# Designing a nanobody against a MarR family regulator

The target is a MarR family transcriptional regulator from Actinomycetes: MGIVTALVRSTFLVNAVYSESAREHGITMPQGQLLCVLMGRPYGMTELGAVLRLAKSSLTGLVDRTERNGLVRREPDPRDTRAVLVALTPEGKRLAGEFYAETCRRIEQLPAGLDAADRDRLADLLGRVVTDNEVPPVFLDR

The starting nanobody, numbered sequentially rather than by an antibody scheme: EVQLVESGGGVVQPGGSLRLSCVASRITLKGRFVAWYRQTPGNQRDWLATIFNNDMTMYADSVKGRFTVSRDNAKNTVYLQMNSLRPEDTALYYCRDLTDNYWGQGTLVTVSS

Computed backbone of the complex, before any changes:
Amino acid sequence: MGIVTALVRSTFLVNAVYSESAREHGITMPQGQLLCVLMGRPYGMTELGAVLRLAKSSLTGLVDRTERNGLVRREPDPRDTRAVLVALTPEGKRLAGEFYAETCRRIEQLPAGLDAADRDRLADLLGRVVTDNEVPPVFLDR
Amino acid sequence: EVQLVESGGGVVQPGGSLRLSCVASRITLKGRFVAWYRQTPGNQRDWLATIFNNDMTMYADSVKGRFTVSRDNAKNTVYLQMNSLRPEDTALYYCRDLTDNYWGQGTLVTVSS
């Protein structure tokens, strides 16, 4: 299997983990991704759309639904009172932590057939690719 | 079998401090997600704090600035340092391994004058 196919199929593999973990926590995969991004800090809508790669209308719908579930809320930006930040609620923090832990557990199981040296090398090589391509911080760093 | 054992609970006056310990056996807490909860009679367990696999921490608003979660890998222990205790902090306190969903048995904290 060449590098192109390996990378493409790896995205399907990781997305399957996210989808299953989200379902077990009573949220959708896009909601799970939203919560994980917000664990680091609150975000403005424009920046959040860029990180999640969502058009404004799709992002607005996602945030609205997630706010109705009590997991996020819109807050005034203390640095610019005309701007709005999206932040986790206390229940959102609890659920994000639990969802993130389960997702990490499932992802760590994926390379179970590799020995420790091969896992470390894979992580190093993928990390270099991610860094060189300036991938946004869509998952908390170790 | 895996066990989590909380300790360090007791009776303390308002404004006082306690440090709770969560000691694990048959699992290694290094690199695991561990959370603290508390429960009063007749109520659900309330989430308080989580220490992540990378030692990042999150706190419920009610305890942020007063409680600190930390990890000592050499002792296979997660701590909850509780400062500026209030009567409403009186509860049974649990640790939980979020990775495999193990719970401790709880340790009682009573804050009274």
């Amino acid at each position: 299997m060449g590098i192109v196919t390996a990378l493409v199929r790896s995205t399907f593999l990781v997305n399957a983990v996210y989808s299953e973990s989200a379902r077990e926590h009573g949220i959708t995969m896009p909601q799970g991704q939203l919560l994980c991004v917000l664990m680091g800090r609150p975000y403005g809508m424009t920046e959040l759309g860029a990180v999640l790669r969502l058009a404004k209308s799709s992002l607005t719908g996602l945030v609205d639904r997630t706010e109705r579930n009590g997991l996020v809320r819109r807050e005034p930006d203390p640095r610019d009172t005309r701007a709005v930040l999206v932040a986790l609620t206390p229940e959102g923090k609890r659920l994000a932590g639990e969802f993130y832990a389960e997702t990490c557990r499932r992802i760590e199981q994926l390379p179970a057939g590799l020995d420790a040296a091969d896992r470390d090398r894979l992580a190093d090589l993928l990390g270099r690719v991610v860094t060189d391509n300036e991938v946004p911080p869509v998952f908390l760093d170790r | 079998e895996v066990q989590l054992v909380e300790s360090g609970g007791g009776v303390v006056q308002p404004g006082g401090s306690l440090r709770l310990s969560c000691v694990a056996s048959r699992i290694t807490l290094k690199g695991r997600f561990v959370a603290w909860y508390r429960q009063t009679p007749g109520n659900q367990r309330d989430w308080l704090a989580t220490i992540f696999n990378n030692d990042m921490t999150m706190y419920a608003d009610s305890v942020k600035g007063r409680f600190t979660v930390s990890r000592d890998n050499a002792k296979n222990t997660v701590y909850l340092q509780m400062n500026s205790l209030r009567p409403e902090d009186t509860a049974l306190y649990y640790c939980r391994d979020l990775t495999d969903n193990y719970w401790g048995q709880g340790t009682l904290v009573t804050v009274s004058s």

None of these binders has been made or assayed, so every structure and binding effect here is a prediction.

1. Q: What follows from changing R to N at position 96 and L to F at position 98, both in the binder's CDR3? A: Predicted binding is greatly reduced. In the starting design, binder R96 forms a salt bridge with target E98, and binder L98 rests against target E98 and A101. The variant cannot be placed reliably on the target. Losing the charge pair or adding a bulky ring could be responsible. The starting design remains the incumbent.

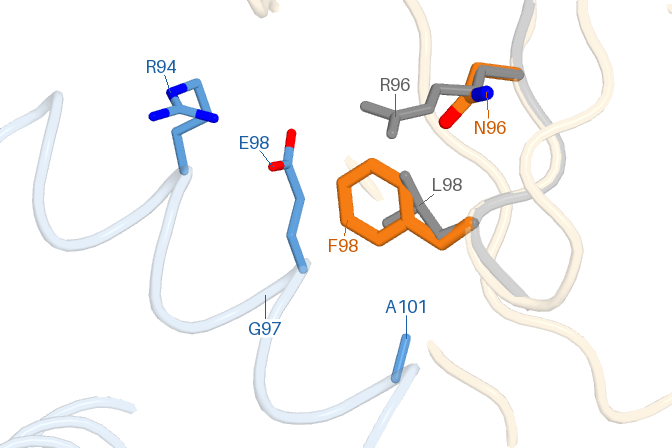
R to N at 96 and L to F at 98, overlaid on the earlier pose near target E98 and A101, with old side chains gray, new ones orange and target residues blue. These views use one predicted model apiece and draw its polar contacts as dashes; the text goes by what most predictions agree on, which may be fewer bonds.

2. Q: How about Y to D at position 59 in CDR2, with L to M at position 98? A: Predicted binding is essentially unchanged, and the incumbent stays. Either residue at 59 only grazes target K93. Methionine at 98 keeps leucine's contacts with target E98 and A101, suggesting that a flexible hydrophobic chain of similar size is tolerated.

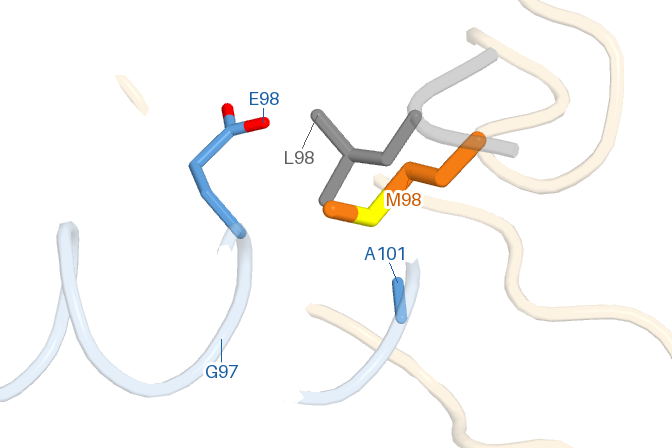
L to M at 98, beside target G97, E98 and A101.

3. Q: Does M to L at position 56, in CDR2, matter? A: It gives a poorer predicted binder and is dropped. Both side chains lie against target L140 in a hydrophobic pairing, so the contacts do not explain the loss.

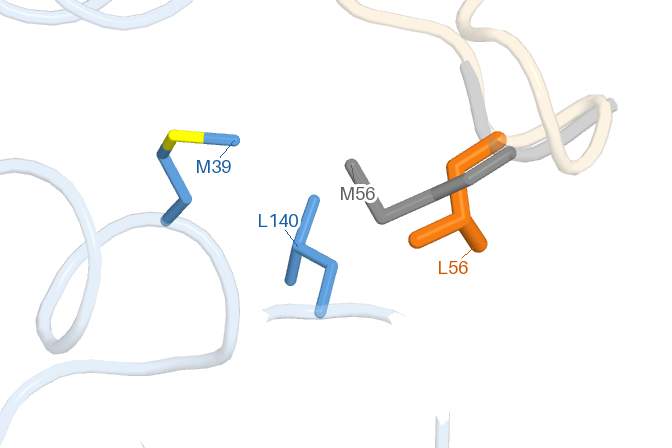
M to L at 56, near target M39 and L140.

4. Q: What comes of K to R at position 30 in CDR1, with T to M at position 99 in CDR3? A: The pair is expected to enhance affinity, and this variant becomes the incumbent. Neither residue at 30 holds a lasting contact with the target. Threonine at 99 meets target R105, whereas the longer methionine also reaches C104. That added nonpolar packing is the likelier cause, though neither change is tested alone.

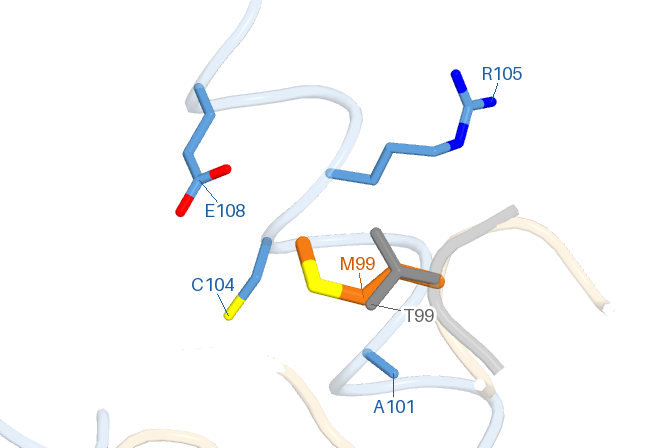
T to M at 99, with target A101, C104, R105 and E108.

5. Q: And M to W at position 99? A: This variant ranks far lower, so methionine stays. Tryptophan keeps the contacts with target C104 and R105 and adds E108. Touching more residues need not mean fitting better: the large, rigid ring may sit less comfortably on this helix than a flexible chain.

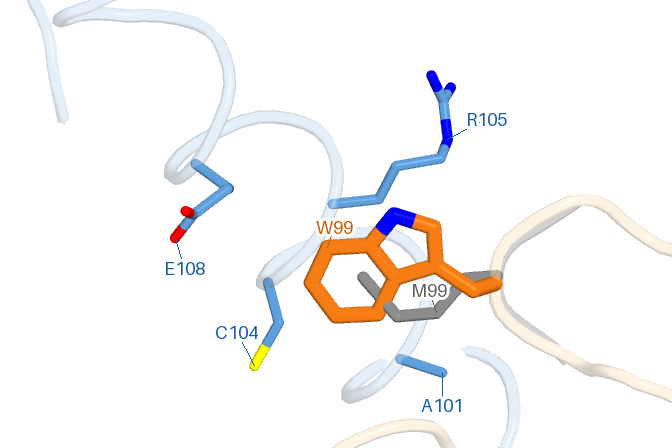
M to W at 99, with target A101, C104, R105 and E108.

6. Q: What happens with F to V at position 33 in CDR1, plus M to I at position 56 and M to L at position 58 in CDR2? A: Predicted binding is improved, and all three changes enter the incumbent. Valine retains phenylalanine's packing against target Y100 and A101 but gives up C104. Isoleucine only brushes target M39 and L140, where methionine sits closely, and position 58 stays against target K93. Elsewhere, binder N53 gains packing and a hydrogen bond with target Y100, binder N54 reaches target L140, and binder Y37 loses its hydrogen bond to target E98. CDR2 may be settling into a better fit, but no single change can take the credit.

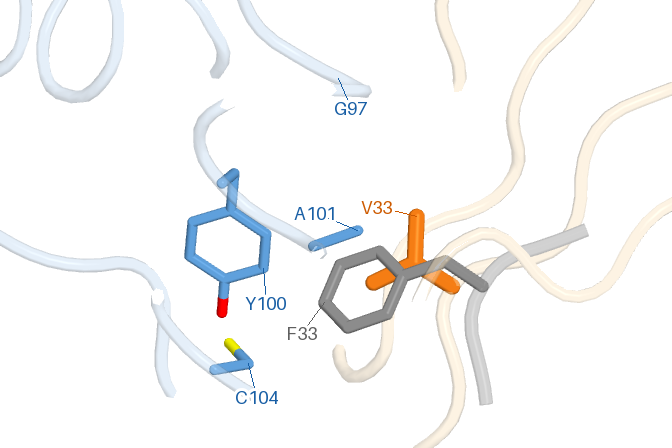
F to V at 33, near target Y100, A101 and C104.

7. Q: Where do N to G at position 54 in CDR2 and L to I at position 98 lead? A: They are predicted to diminish binding sharply and are not kept. In the incumbent, N54 lies along target L140, D141 and R142 and hydrogen bonds to the D141 backbone, while binder L98 covers target A101. The variant has no dependable pose. Glycine removes the bonding side chain and isoleucine branches nearer the backbone; either could disturb the fit.

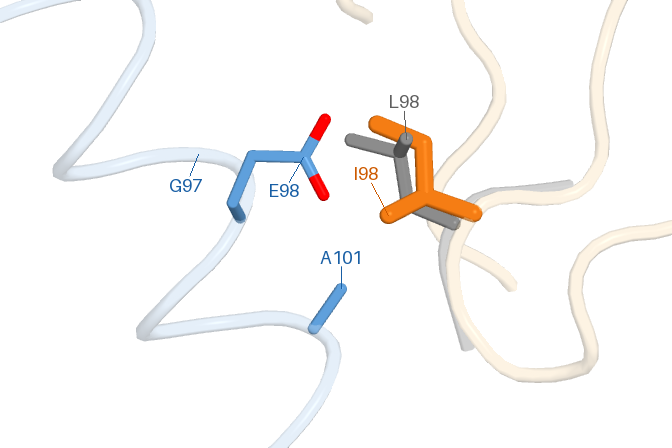
L to I at 98, beside target G97, E98 and A101.

8. Q: What if the changes are N to F at position 53, Y to L at position 59 and L to F at position 98? A: The result is a much poorer predicted binder, and the incumbent stands. Phenylalanine cannot reproduce the hydrogen bond from binder N53 to target Y100, and at 98 it may crowd target A101. Binder Y59 has only a glancing contact to lose. With the variant's placement uncertain, these explanations remain tentative.

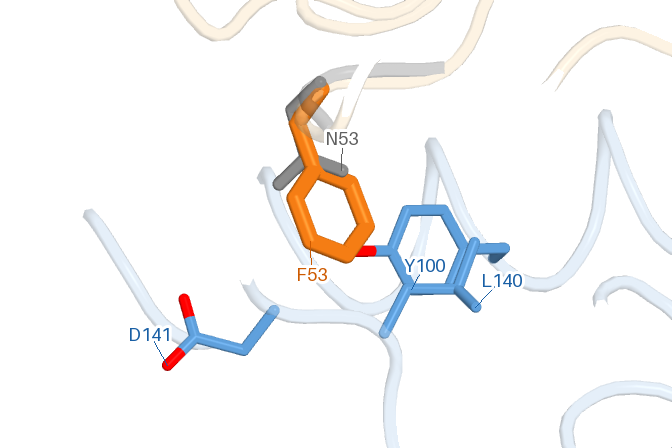
N to F at 53, overlaid on the earlier pose near target Y100, L140 and D141.

9. Q: How does the binder fare with V to L at position 33, Y to H at position 59 and L to G at position 98? A: It ranks far below the incumbent, which is retained. Binder V33 and L98 both touch target A101, so enlarging one and stripping away the other could spoil a shared patch. No trustworthy arrangement emerges to confirm this.

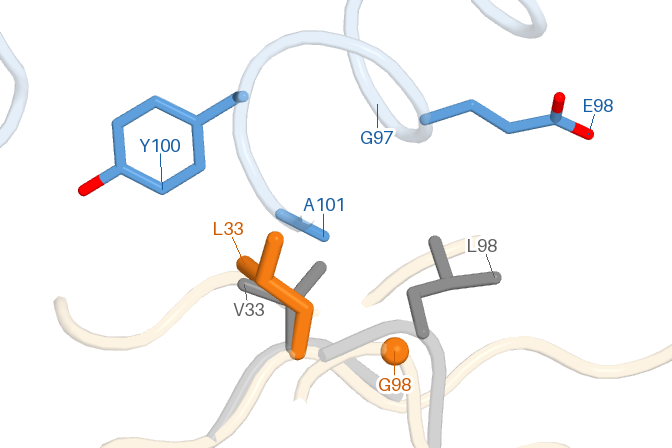
V to L at 33 and L to G at 98, overlaid on the earlier pose near target E98, Y100 and A101.

10. Q: What about Y to R at position 59, with L to F at position 98 and D to L at position 100 in CDR3? A: These changes are expected to reduce affinity greatly and are discarded. Binder Y59 and D100 merely skim target K93 and R105, respectively, and the new contacts cannot be assigned. Suspicion falls on phenylalanine at 98, shared with variants 1 and 8, although it always comes with other changes.

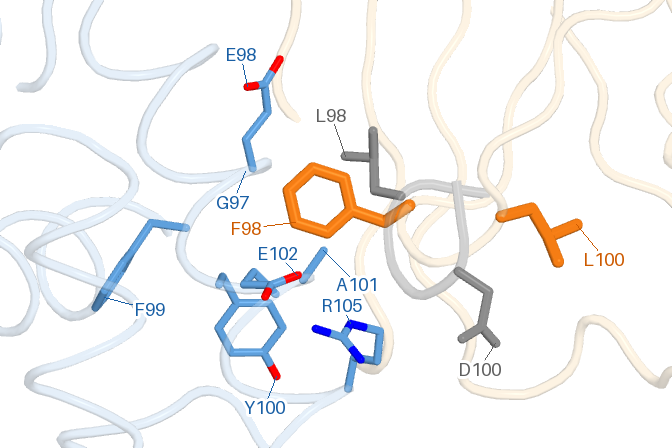
L to F at 98 and D to L at 100, overlaid on the earlier pose near target E98, A101 and R105.

11. Q: What is the effect of N to L at position 54 and L to W at position 58? A: Predicted binding is strongly reduced, so neither is adopted. Tryptophan extends beyond target K93 to M39, L88 and A96, and binder Y37 regains its bond to target E98. However, position 54 loses both target L140 and the hydrogen bond to the D141 backbone, and binder M99 leaves target R105. The missing bond, or a shift forced by the large ring, may outweigh the gains.

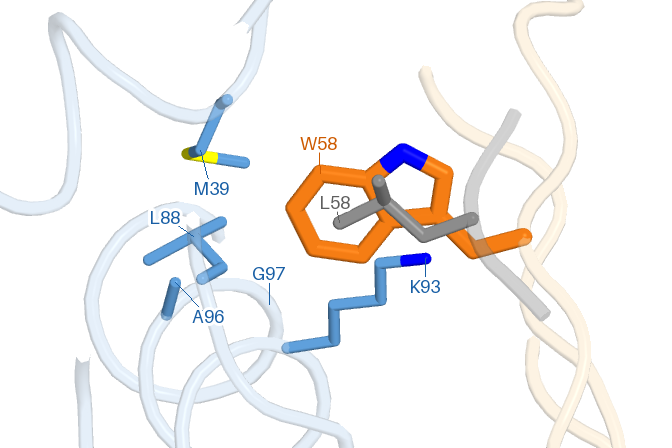
L to W at 58, among target M39, L88, K93 and A96.

12. Q: What does F to Y at position 52, in CDR2, do? A: It makes a far poorer predicted binder, leaving the incumbent in place. Both rings contact target M39, G97, Y100 and L140. Binder Y59 gains a backbone hydrogen bond with target K93, while binder D61 loses target P90. Plausibly, the added hydroxyl is hard to accommodate in this largely nonpolar patch.

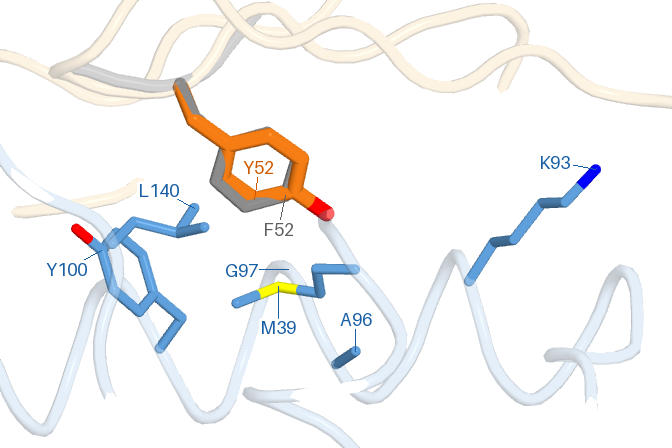
F to Y at 52, among target M39, G97, Y100 and L140.

13. Q: How does L to R at position 98 compare? A: It ranks much lower and is set aside. Leucine sits against the small, nonpolar target A101, whereas the arginine variant finds no convincing placement. A long, charged side chain seems unsuitable here, even with the acidic target E98 nearby.

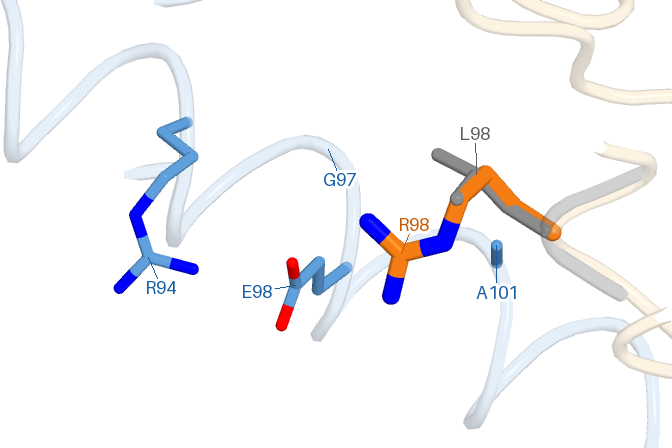
L to R at 98, overlaid on the earlier pose near target R94, E98 and A101.

14. Q: What results from R to K at position 96, L to W at position 98 and D to E at position 100? A: Together they are predicted to diminish binding severely, and the incumbent holds. The modelled complex is too uncertain to read. Since the charges are preserved, shape is the likelier problem: lysine may not reproduce arginine's salt bridge to target E98, or tryptophan may be too bulky against target A101.

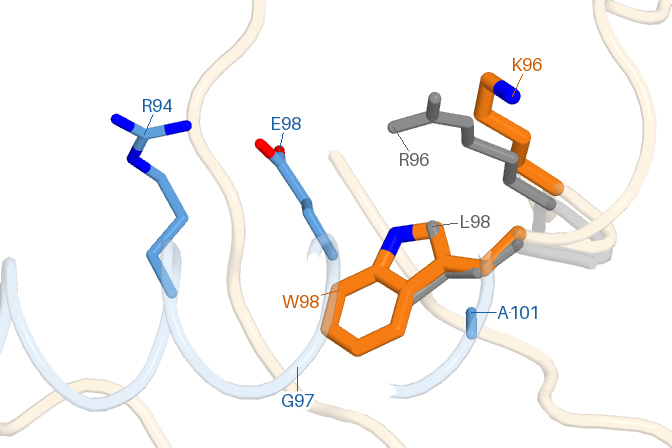
R to K at 96 and L to W at 98, near target R94, E98 and A101.

15. Q: And F to L at position 52? A: This change is predicted to boost binding and joins the incumbent. Leucine keeps target M39 and Y100 but lets go of G97 and L140. Meanwhile, binder I56 closes onto target L140 and binder L58 reaches target M39. A smaller nonpolar residue apparently lets its neighbours approach, which also fits the result with the larger, more polar tyrosine.

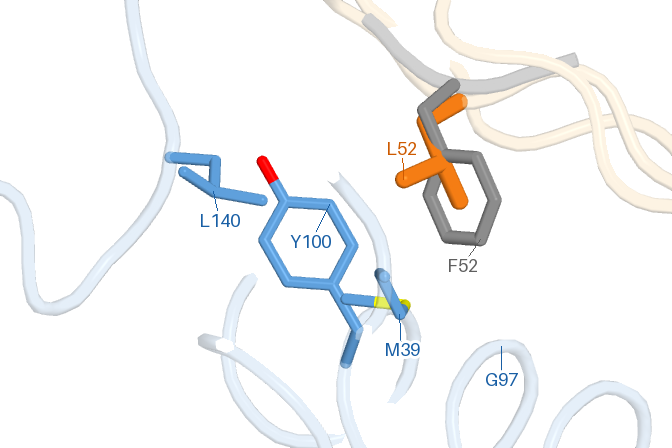
F to L at 52, among target M39, G97, Y100 and L140.

16. Q: What follows from I to F at position 56 and M to G at position 99? A: Predicted binding is greatly reduced, and both changes are rejected. Position 56 trades target L140 for M39 and G40. Methionine at 99 lies along target A101, C104 and R105, while glycine scarcely reaches A101, E102 and R105. Lost packing at either site could account for the drop.

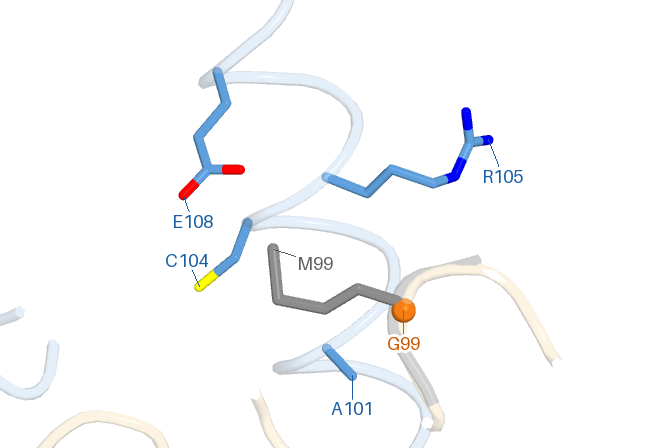
M to G at 99, with target A101, C104, R105 and E108.

The best design overall is variant 15, a far better predicted binder than the start. Its changed residues are R30, V33, L52, I56, L58 and M99.

Its sequence: EVQLVESGGGVVQPGGSLRLSCVASRITLRGRVVAWYRQTPGNQRDWLATILNNDITLYADSVKGRFTVSRDNAKNTVYLQMNSLRPEDTALYYCRDLMDNYWGQGTLVTVSS

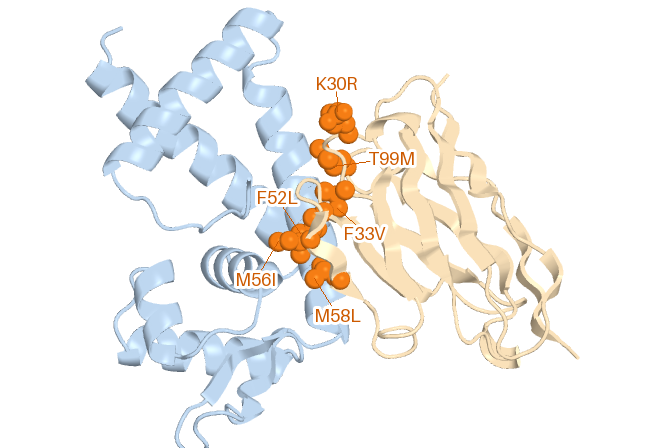
The whole final complex, with the target pale blue, the binder pale orange and side chains that differ from the start as orange spheres.

What does this target want from a binder? The predictions favor moderately sized hydrophobic side chains. Binder V33, L98 and M99 cover the target helix around Y100, A101, C104 and R105, while binder L52, I56 and L58 share target M39, K93, Y100 and L140. The framework adds W47 against target K93 and R94, and D61 against target P90, though neither is varied.

The favored design also keeps particular polar partners: binder R96 forms a salt bridge with target E98, and binder N53 hydrogen bonds to target Y100. Binder N54 rests against target R142, although its earlier hydrogen bond is absent from the final model. These residues are replaced only in combination with others, so their individual importance is inferred.

The predictions disfavor tyrosine at binder position 52, arginine at 98, tryptophan at 99 and, in the starting design, leucine at 56. Less directly, they argue against aromatic rings at 53, 56, 58 and 98, and against glycine at 54, 98 and 99.